The target is an acetyltransferase from Alteromonadales.

Target sequence: MSFTKHYQAPNITDFMAIRNKVGWQNPAQSVVAKSLENSLFHICIEIDNTLVGYGRVVGDGAMYFYLLDIVVDPDFQSAGIGKSLMQEIERYLSKQITPGATVGLLAAHGKEAFYQQFGYQPRTGEPLGLGMCKFI

Starting nanobody, numbered sequentially along the chain: QVKLEESGGGLVQAGGSLRLSCAASGSIDNIDISGWFRQAPGKEREFVADIDYDDDFIYYADSVKGRFTIYRDNYKNTVYLQMNSLKPEDTAVYYCNALNLDEREEYWGQGTQVTVSS

This is the structural model for those sequences.
């Protein structure tokens, strides 16, 4: 299989569509547009002009980085696209990060081992507390 | 301890072709991905193409898809970039790149100049 990579924000309709396809809810399009606009880094993987993989980094560009929307079209889940997305994210981070920076994410259910391959550690409550989130 | 040696760069007229080669040596058994980046004067280094060795999936930048072809020869431990329909915008130093994911090691060649004249 042959794909393309690009590093611009995705088409907003395609972004919302791939999120829906994996069961994620979208807010209003204006909110999505604002969110995409405030990203530090985008990685898009396409085949035949169709978005099949996406990931992004948000944060302050210095101390705190957060990985978001790492998503692969379900029809391509076995294709290794997720690994390619993370490699591009890790390449970006390696250029931006100085010692003392924190990179975080919330893994989808059952995807913890995938992120551990790239050095991410689940917070177990010892010696540091668990991760915390609030859904509005 | 991976060494990457590029060859095949040069001067070519627009519409012409070149083939770049990147021979890998040293501790090559653990390379997971190999490919090409390029850097034009005054610009950041940009992705061109790579191959994932686990599934042989190939990725291209939008600007080169359909004109460039990446492939490898495992017998020679060499990755090739066939560049067709070259444009002046393709003028850059082309760098071979390899990743070892387990060791989180990234290796670069010294680069080879490609110049496309109008």
């Amino acid at each position: 299989m042959s794909f393309t990579k690009h590093y611009q924000a995705p088409n907003i309709t395609d972004f919302m569509a791939i999120r829906n396809k994996v069961g994620w809810q979208n807010p209003a399009q204006s909110v999505v547009a604002k969110s995409l606009e405030n990203s530090l880094f985008h990685i898009c993987i396409e085949i035949d002009n169709t978005l099949v993989g996406y990931g992004r980094v948000v944060g302050d560009g210095a101390m705190y980085f957060y990985l978001l929307d790492i998503v692969v079209d379900p029809d391509f889940q076995s294709a290794g696209i997720g690994k390619s997305l993370m490699q591009e994210i890790e390449r970006y981070l390696s250029k931006q990060i100085t010692p003392g920076a924190t990179v975080g994410l919330l893994a989808a259910h059952g995807k913890e081992a995938f992120y551990q391959q790239f050095g991410y550690q689940p917070r177990t409550g010892e010696p540091l507390g668990l991760g915390m989130c609030k859904f509005i | 301890q991976v060494k990457l040696e590029e060859s095949g760069g040069g001067l070519v007229q627009a519409g012409g072709s070149l083939r770049l080669s990147c021979a890998a040596s040293g501790s090559i058994d653990n390379i997971d991905i190999s490919g090409w980046f390029r850097q034009a004067p005054g610009k950041e280094r940009e992705f061109v193409a790579d191959i994932d060795y686990d599934d042989d999936f190939i990725y291209y930048a939008d600007s080169v898809k359909g004109r460039f072809t990446i492939y490898r020869d495992n017998y020679k431990n060499t990755v090739y970039l066939q560049m067709n329909s070259l444009k002046p915008e393709d003028t850059a130093v082309y760098y071979c790149n390899a990743l070892n994911l387990d060791e989180r090691e990234e290796y670069w060649g010294q680069g080879t100049q490609v110049t496309v004249s109008s």

Every structure here, and every gain, loss or tie in binding, was computed rather than measured.

## Design 1: N97Q

N97, in the binder's CDR3, only grazed the target's R91. In the N97Q variant, predicted recognition of the target was far poorer, and no reliable binding mode emerged. Glutamine offers the same amide on a longer arm, so room may be limited here, though so faint a contact hardly explains the loss. The starting sequence remained the working design.

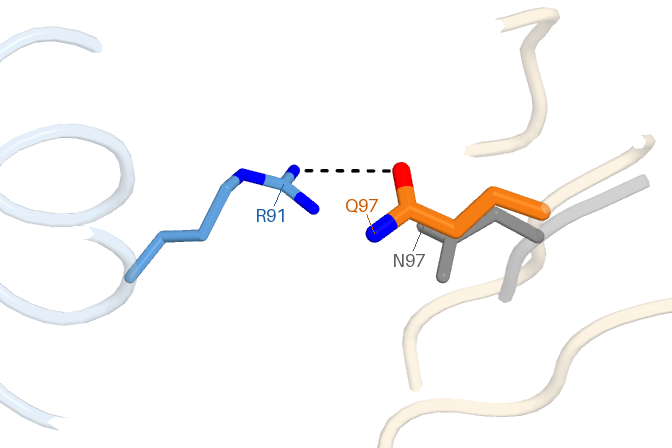
N97Q beside the target's R91, with the old side chain in gray, the new one in orange and target residues in blue. In every panel, a dashed line is a polar contact in that particular model; only those that persist from model to model count as bonds in the text.

## Design 2: I33L+F57L

The binder's I33, in CDR1, rested against the target's Q87, while F57, in CDR2, lay on the target's M1 and F3. Under I33L+F57L, predicted affinity rose, and this became the working design.

L33 stayed on Q87, and L57 touched F3 and G80. Nearby, the binder's I58 and Y60 picked up the target's S2, and Y59 formed a hydrogen bond to S84, although I58 lost its backbone bond to M1. A smaller residue at 57 may have let CDR2 settle differently, but neither change can be credited alone.

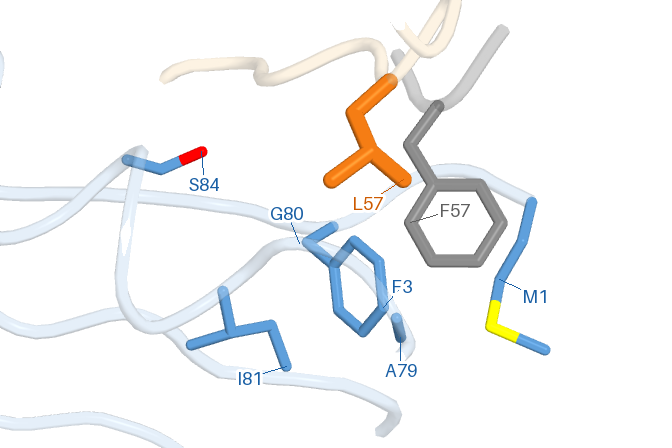
F57L among the target's M1, F3, G80 and neighboring residues.

## Design 3: D50Y+N97S

The binder's D50, in CDR2, formed a salt bridge with the target's K5 while sitting near the like-charged E88. N97 by now hydrogen-bonded to the target's R91. Against the working design, D50Y+N97S was predicted to be far weaker and was dropped.

The binder could not be placed with confidence. Tyrosine removes the charge that paired with K5, and serine may be too short to reach R91; either could have been responsible.

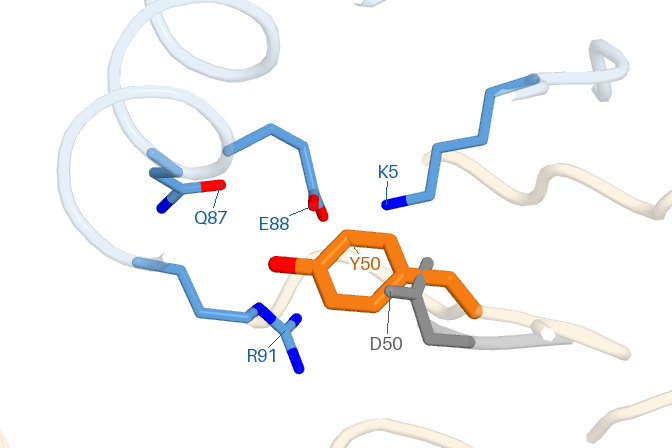
D50Y laid onto the earlier pose, near the target's K5, Q87, E88 and R91.

## Design 4: Y59R+L99D

The binder's Y59, in CDR2, nestled against the target's F3, K5, I45 and S84 and hydrogen-bonded to the last of these. L99, in CDR3, leaned on the target's R91. In the Y59R+L99D variant, modelled recognition was much poorer, so neither change was kept.

No dependable complex was found. Arginine would bring positive charge to a partly hydrophobic patch beside K5. Aspartate might in principle pair with R91, but gives up leucine's nonpolar surface.

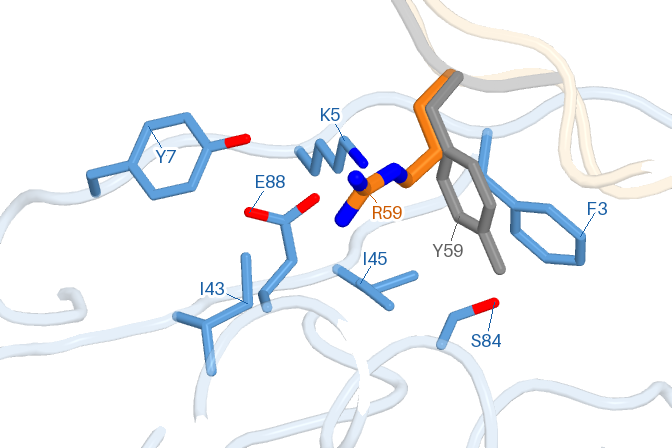
Y59R laid onto the earlier pose, among target residues including F3, K5, I45 and S84.

## Design 5: D52W+E106Q

The binder's D52, in CDR2, paired with the target's K83 and hydrogen-bonded to Q87. E106, in CDR3, lay along the target's R91 and made salt bridges with it and K95. Under D52W+E106Q, computed affinity fell steeply, and the working design stood.

The binding mode was left uncertain. Both changes removed acids facing the basic side chains of a target helix, a plausible cause, and tryptophan added considerable bulk.

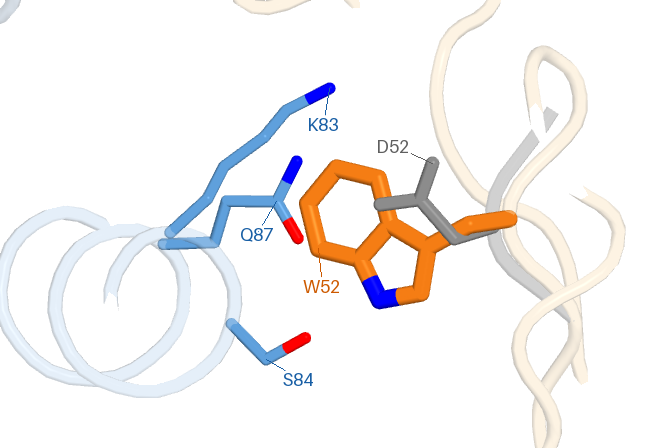
D52W laid onto the earlier pose, facing the target's K83, S84 and Q87.

## Design 6: D32E+Y59D

The binder's D32, in CDR1, just brushed the target's Q87, while Y59 filled the patch formed by F3, K5, I45 and S84. Compared with the working design, D32E+Y59D was expected to bind far more weakly and was set aside.

It yielded no trustworthy pose. D32E is a mild change at a marginal contact, so suspicion falls more on Y59D, which puts a short, charged group where a ring had covered nonpolar surface.

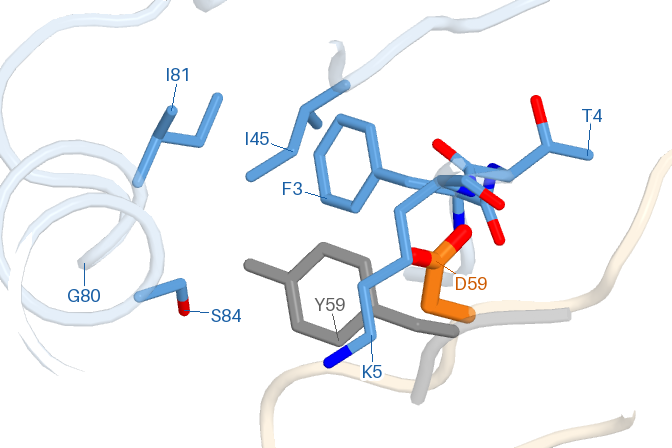
Y59D laid onto the earlier pose, with target residues including F3, K5, I45 and S84.

## Design 7: D50V

The binder's D50 sat between the attraction of the target's K5 and the possible repulsion of E88. In the D50V variant, predicted recognition was far poorer, and the aspartate was retained.

No convincing complex formed in the model. Because this change came alone, it suggests that the salt bridge to K5 is worth more than any relief from E88. That reading also fits the design containing D50Y.

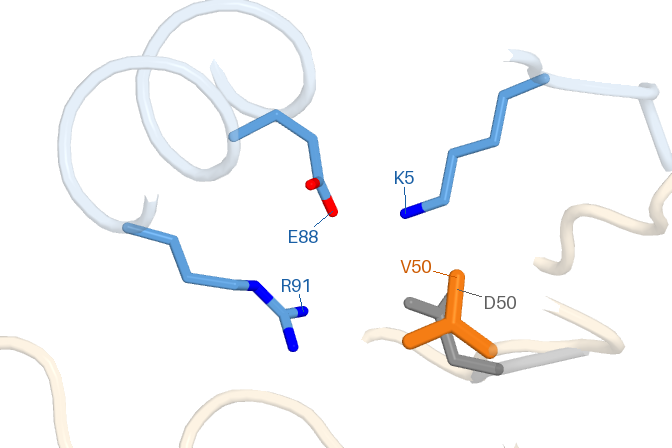
D50V laid onto the earlier pose, near the target's K5, E88 and R91.

## Design 8: L33I+E106M

The binder's L33 touched the target's Q87, and E106 engaged R91 and K95. Under L33I+E106M, predicted affinity dropped sharply, and the pair was not carried forward.

The binder's placement was unresolved. L33I merely restored the starting residue, which had been compatible with a bound pose, so E106M is the likelier cause. Methionine can lie along an arginine but, like the glutamine tried earlier, cannot form salt bridges.

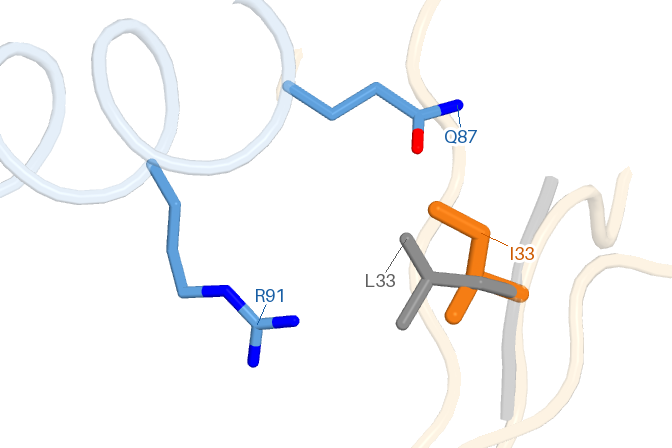
L33I laid onto the earlier pose, beside the target's Q87 and R91.

## Design 9: L33Y

The binder's L33 made its contact with Q87, on the target's helix. Relative to the working design, L33Y was computed to be far weaker, so leucine stayed.

Y33 still rested on Q87, and the contacts do not explain the loss. The larger, rigid ring may fit poorly in a space that accommodated leucine and isoleucine.

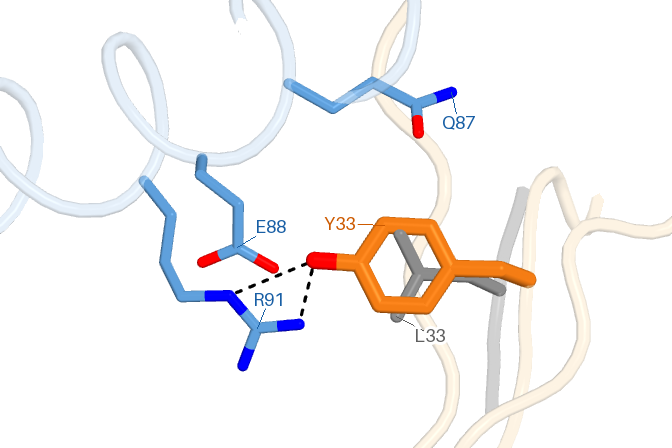
L33Y next to the target's Q87, E88 and R91.

## Design 10: Y59N+L99W

The binder's Y59 spanned the target's F3, K5, I45 and S84, and L99 lay against R91. In the Y59N+L99W variant, modelled recognition was much poorer, leaving the working design unchanged.

No pose could be trusted. Asparagine can hydrogen-bond but has neither the reach nor the flat face of tyrosine. Another loss involving position 59 pointed toward that site, and this pairing could not show what tryptophan did at 99.

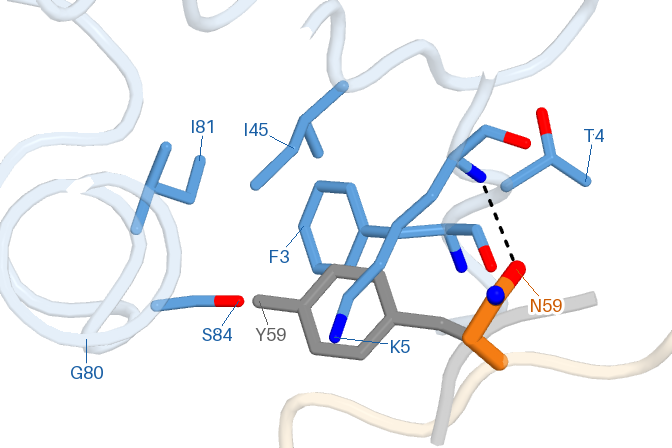
Y59N among target residues including F3, K5, I45 and S84.

## Design 11: D52E+L57Y

The binder's D52 bonded with the target's K83 and Q87, and L57 touched F3 and G80. Under D52E+L57Y, predicted affinity declined greatly, and the pair was discarded.

E52 lost the aspartate's partners and lay against G80. Y57 spread across the target's M1, F3, S78 and I81. The binder's I58 regained its backbone bond to M1, and L101 reached the target's F118. These new contacts did not compensate, perhaps because the ring shifted CDR2 and drew position 52 away from its polar partners.

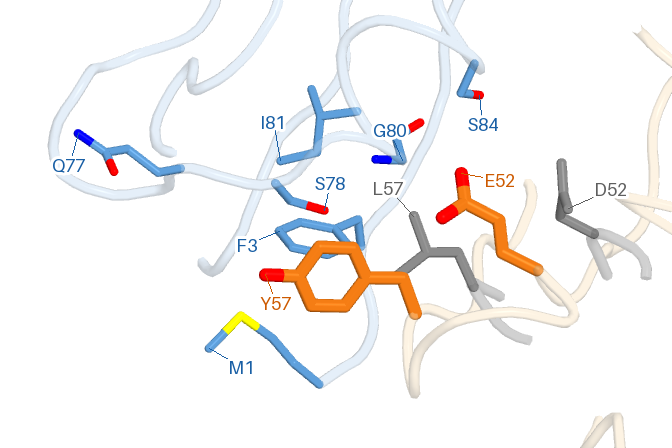
L57Y and D52E, with target residues including M1, F3, S78, G80 and I81.

## Design 12: D52E+I58L

The binder's D52 again began paired with the target's K83 and Q87. I58, in CDR2, touched the target's S2 and made a backbone hydrogen bond with F3. Against the working design, D52E+I58L was predicted to be far stronger, and it took over that role.

E52 kept the bond to Q87 but not the salt bridge to K83. L58 retained the isoleucine's contacts and added a backbone bond to M1, while the binder's L101 gained the target's E90. Leucine may have eased pairing with the target's N-terminal strand, though the M1 bond cannot be the whole reason, since design 11 had it too. The two designs shared D52E, so their opposite outcomes probably arose from the accompanying change.

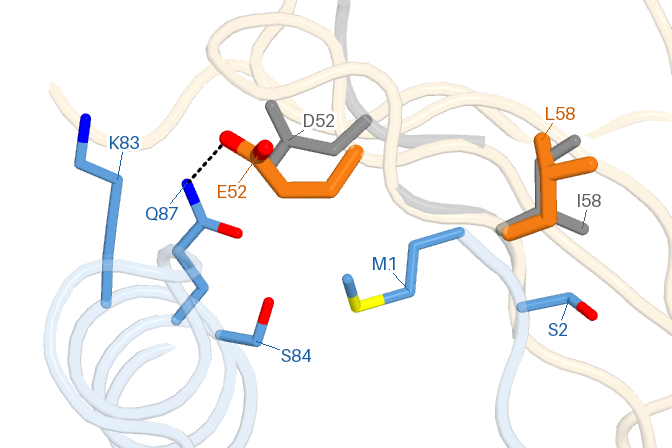
I58L and D52E, with the target's M1, S2, K83, S84 and Q87.

## Design 13: L99W

The binder's L99 touched only the target's R91. In the L99W variant, predicted recognition was better, and this became the working design.

W99 hydrogen-bonded to the target's Q87 and covered E90, R91 and S94. The binder's D32 also closed onto Q87 and hydrogen-bonded to it. The broad indole probably suits this helix because it can lie across long polar side chains while donating a hydrogen bond. This makes Y59N the likelier source of the loss in design 10, although the background sequence differed.

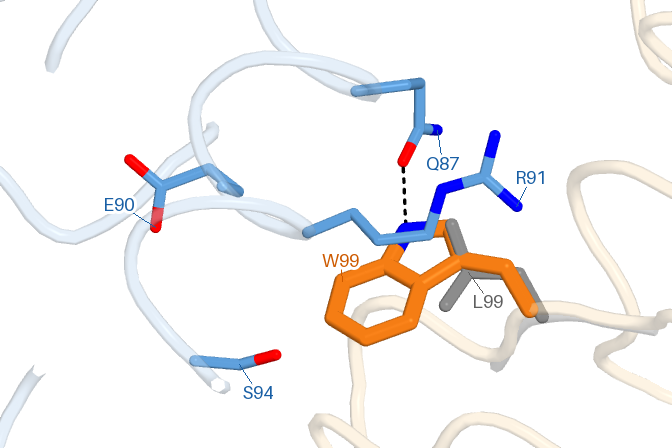
L99W against the target's Q87, E90, R91 and S94.

## Design 14: R104Y+E106D

The binder's R104, in CDR3, formed a salt bridge with the target's E90, and E106 did so with R91 and K95. Under R104Y+E106D, predicted affinity barely moved, so the working design was kept.

Y104 hydrogen-bonded to E90 and lay against it and S94. D106 preserved the salt bridges and touched both partners, and the binder's W99 added packing against Q87. Charge seems to matter more than length at 106, while packing and a hydrogen bond may have replaced the ion pair at 104.

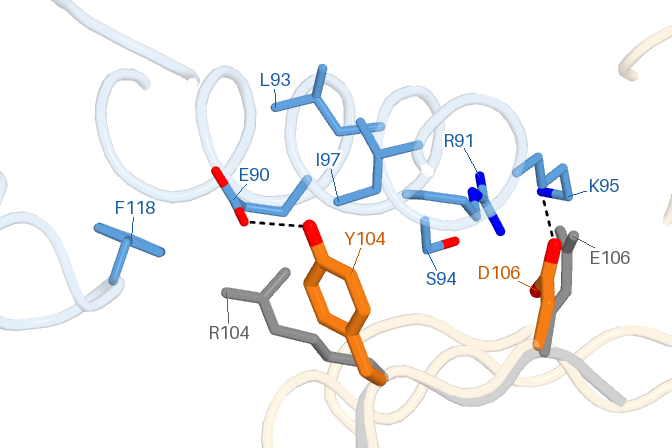
R104Y and E106D, with target residues including E90, R91, S94 and K95.

## Design 15: Y59V+R104S

The binder's Y59 still occupied the target's F3, K5, I45 and S84 patch, and R104 paired with E90. Compared with the working design, Y59V+R104S was predicted to be far weaker and was not adopted.

No reliable complex emerged. Valine is hydrophobic but probably too small to span the patch, and cannot bond to S84 through its side chain. Serine may also have fallen short of E90.

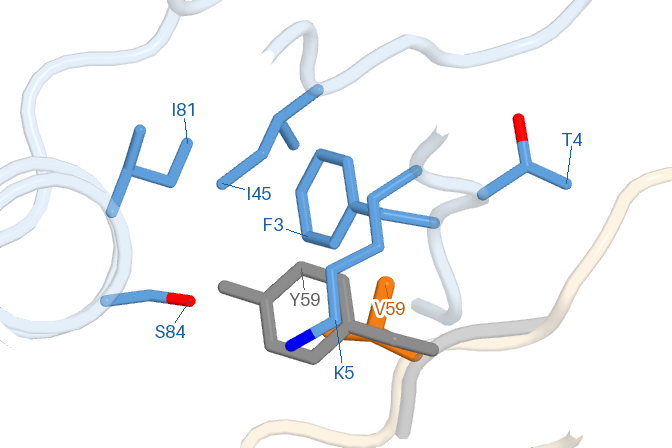
Y59V among target residues including F3, K5, I45 and S84.

## What the predictions favor

The best was design 13, carrying I33L+D52E+F57L+I58L+L99W. It had a confidently modelled interface and was predicted to bind far better than the start.

Final sequence: QVKLEESGGGLVQAGGSLRLSCAASGSIDNIDLSGWFRQAPGKEREFVADIEYDDDLLYYADSVKGRFTIYRDNYKNTVYLQMNSLKPEDTAVYYCNAWNLDEREEYWGQGTQVTVSS

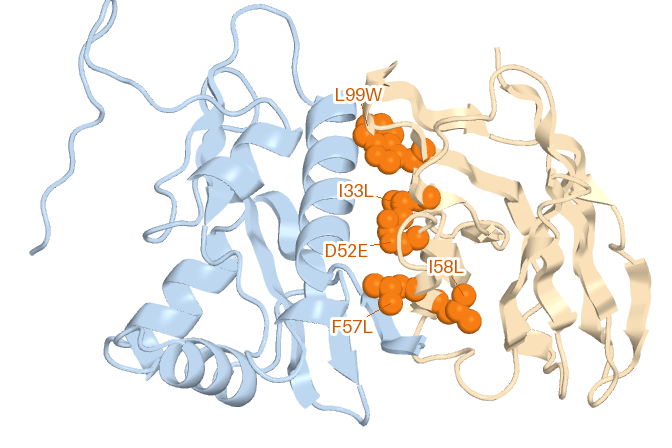
The whole final complex, with the target in pale blue, the binder in pale orange and side chains that differ from the start as orange spheres.

The predictions favor a binder that holds both the target's N-terminal strand and the helix running through K83 to K95. On the strand side, binder residues 58 and 60 pair with the target's backbone at M1, F3 and K5, and framework F47 rests on K5 and Y7. Leucines at 57 and 58 were favored, though each arrived with another change. Tyrosine appears necessary at 59, between strand and helix: every design replacing it fared far worse, albeit always alongside a second change.

Toward the target's basic residues, the models favor acids: the binder's D50 for K5 and R91, D54 for K83, and glutamate or aspartate at 106 for R91 and K95. Position 52 accepted glutamate in combination with L58. Along the helix, they favor tryptophan at 99, leucine at 33 and 101, asparagine at 97, and a residue at 104 that can reach and bond to E90, such as arginine or tyrosine.

The predictions argue most directly against D50V, N97Q and L33Y, each far worse on its own. Paired changes also caution against neutralizing 106, shrinking or charging 59, and placing large rings at 52 or 57.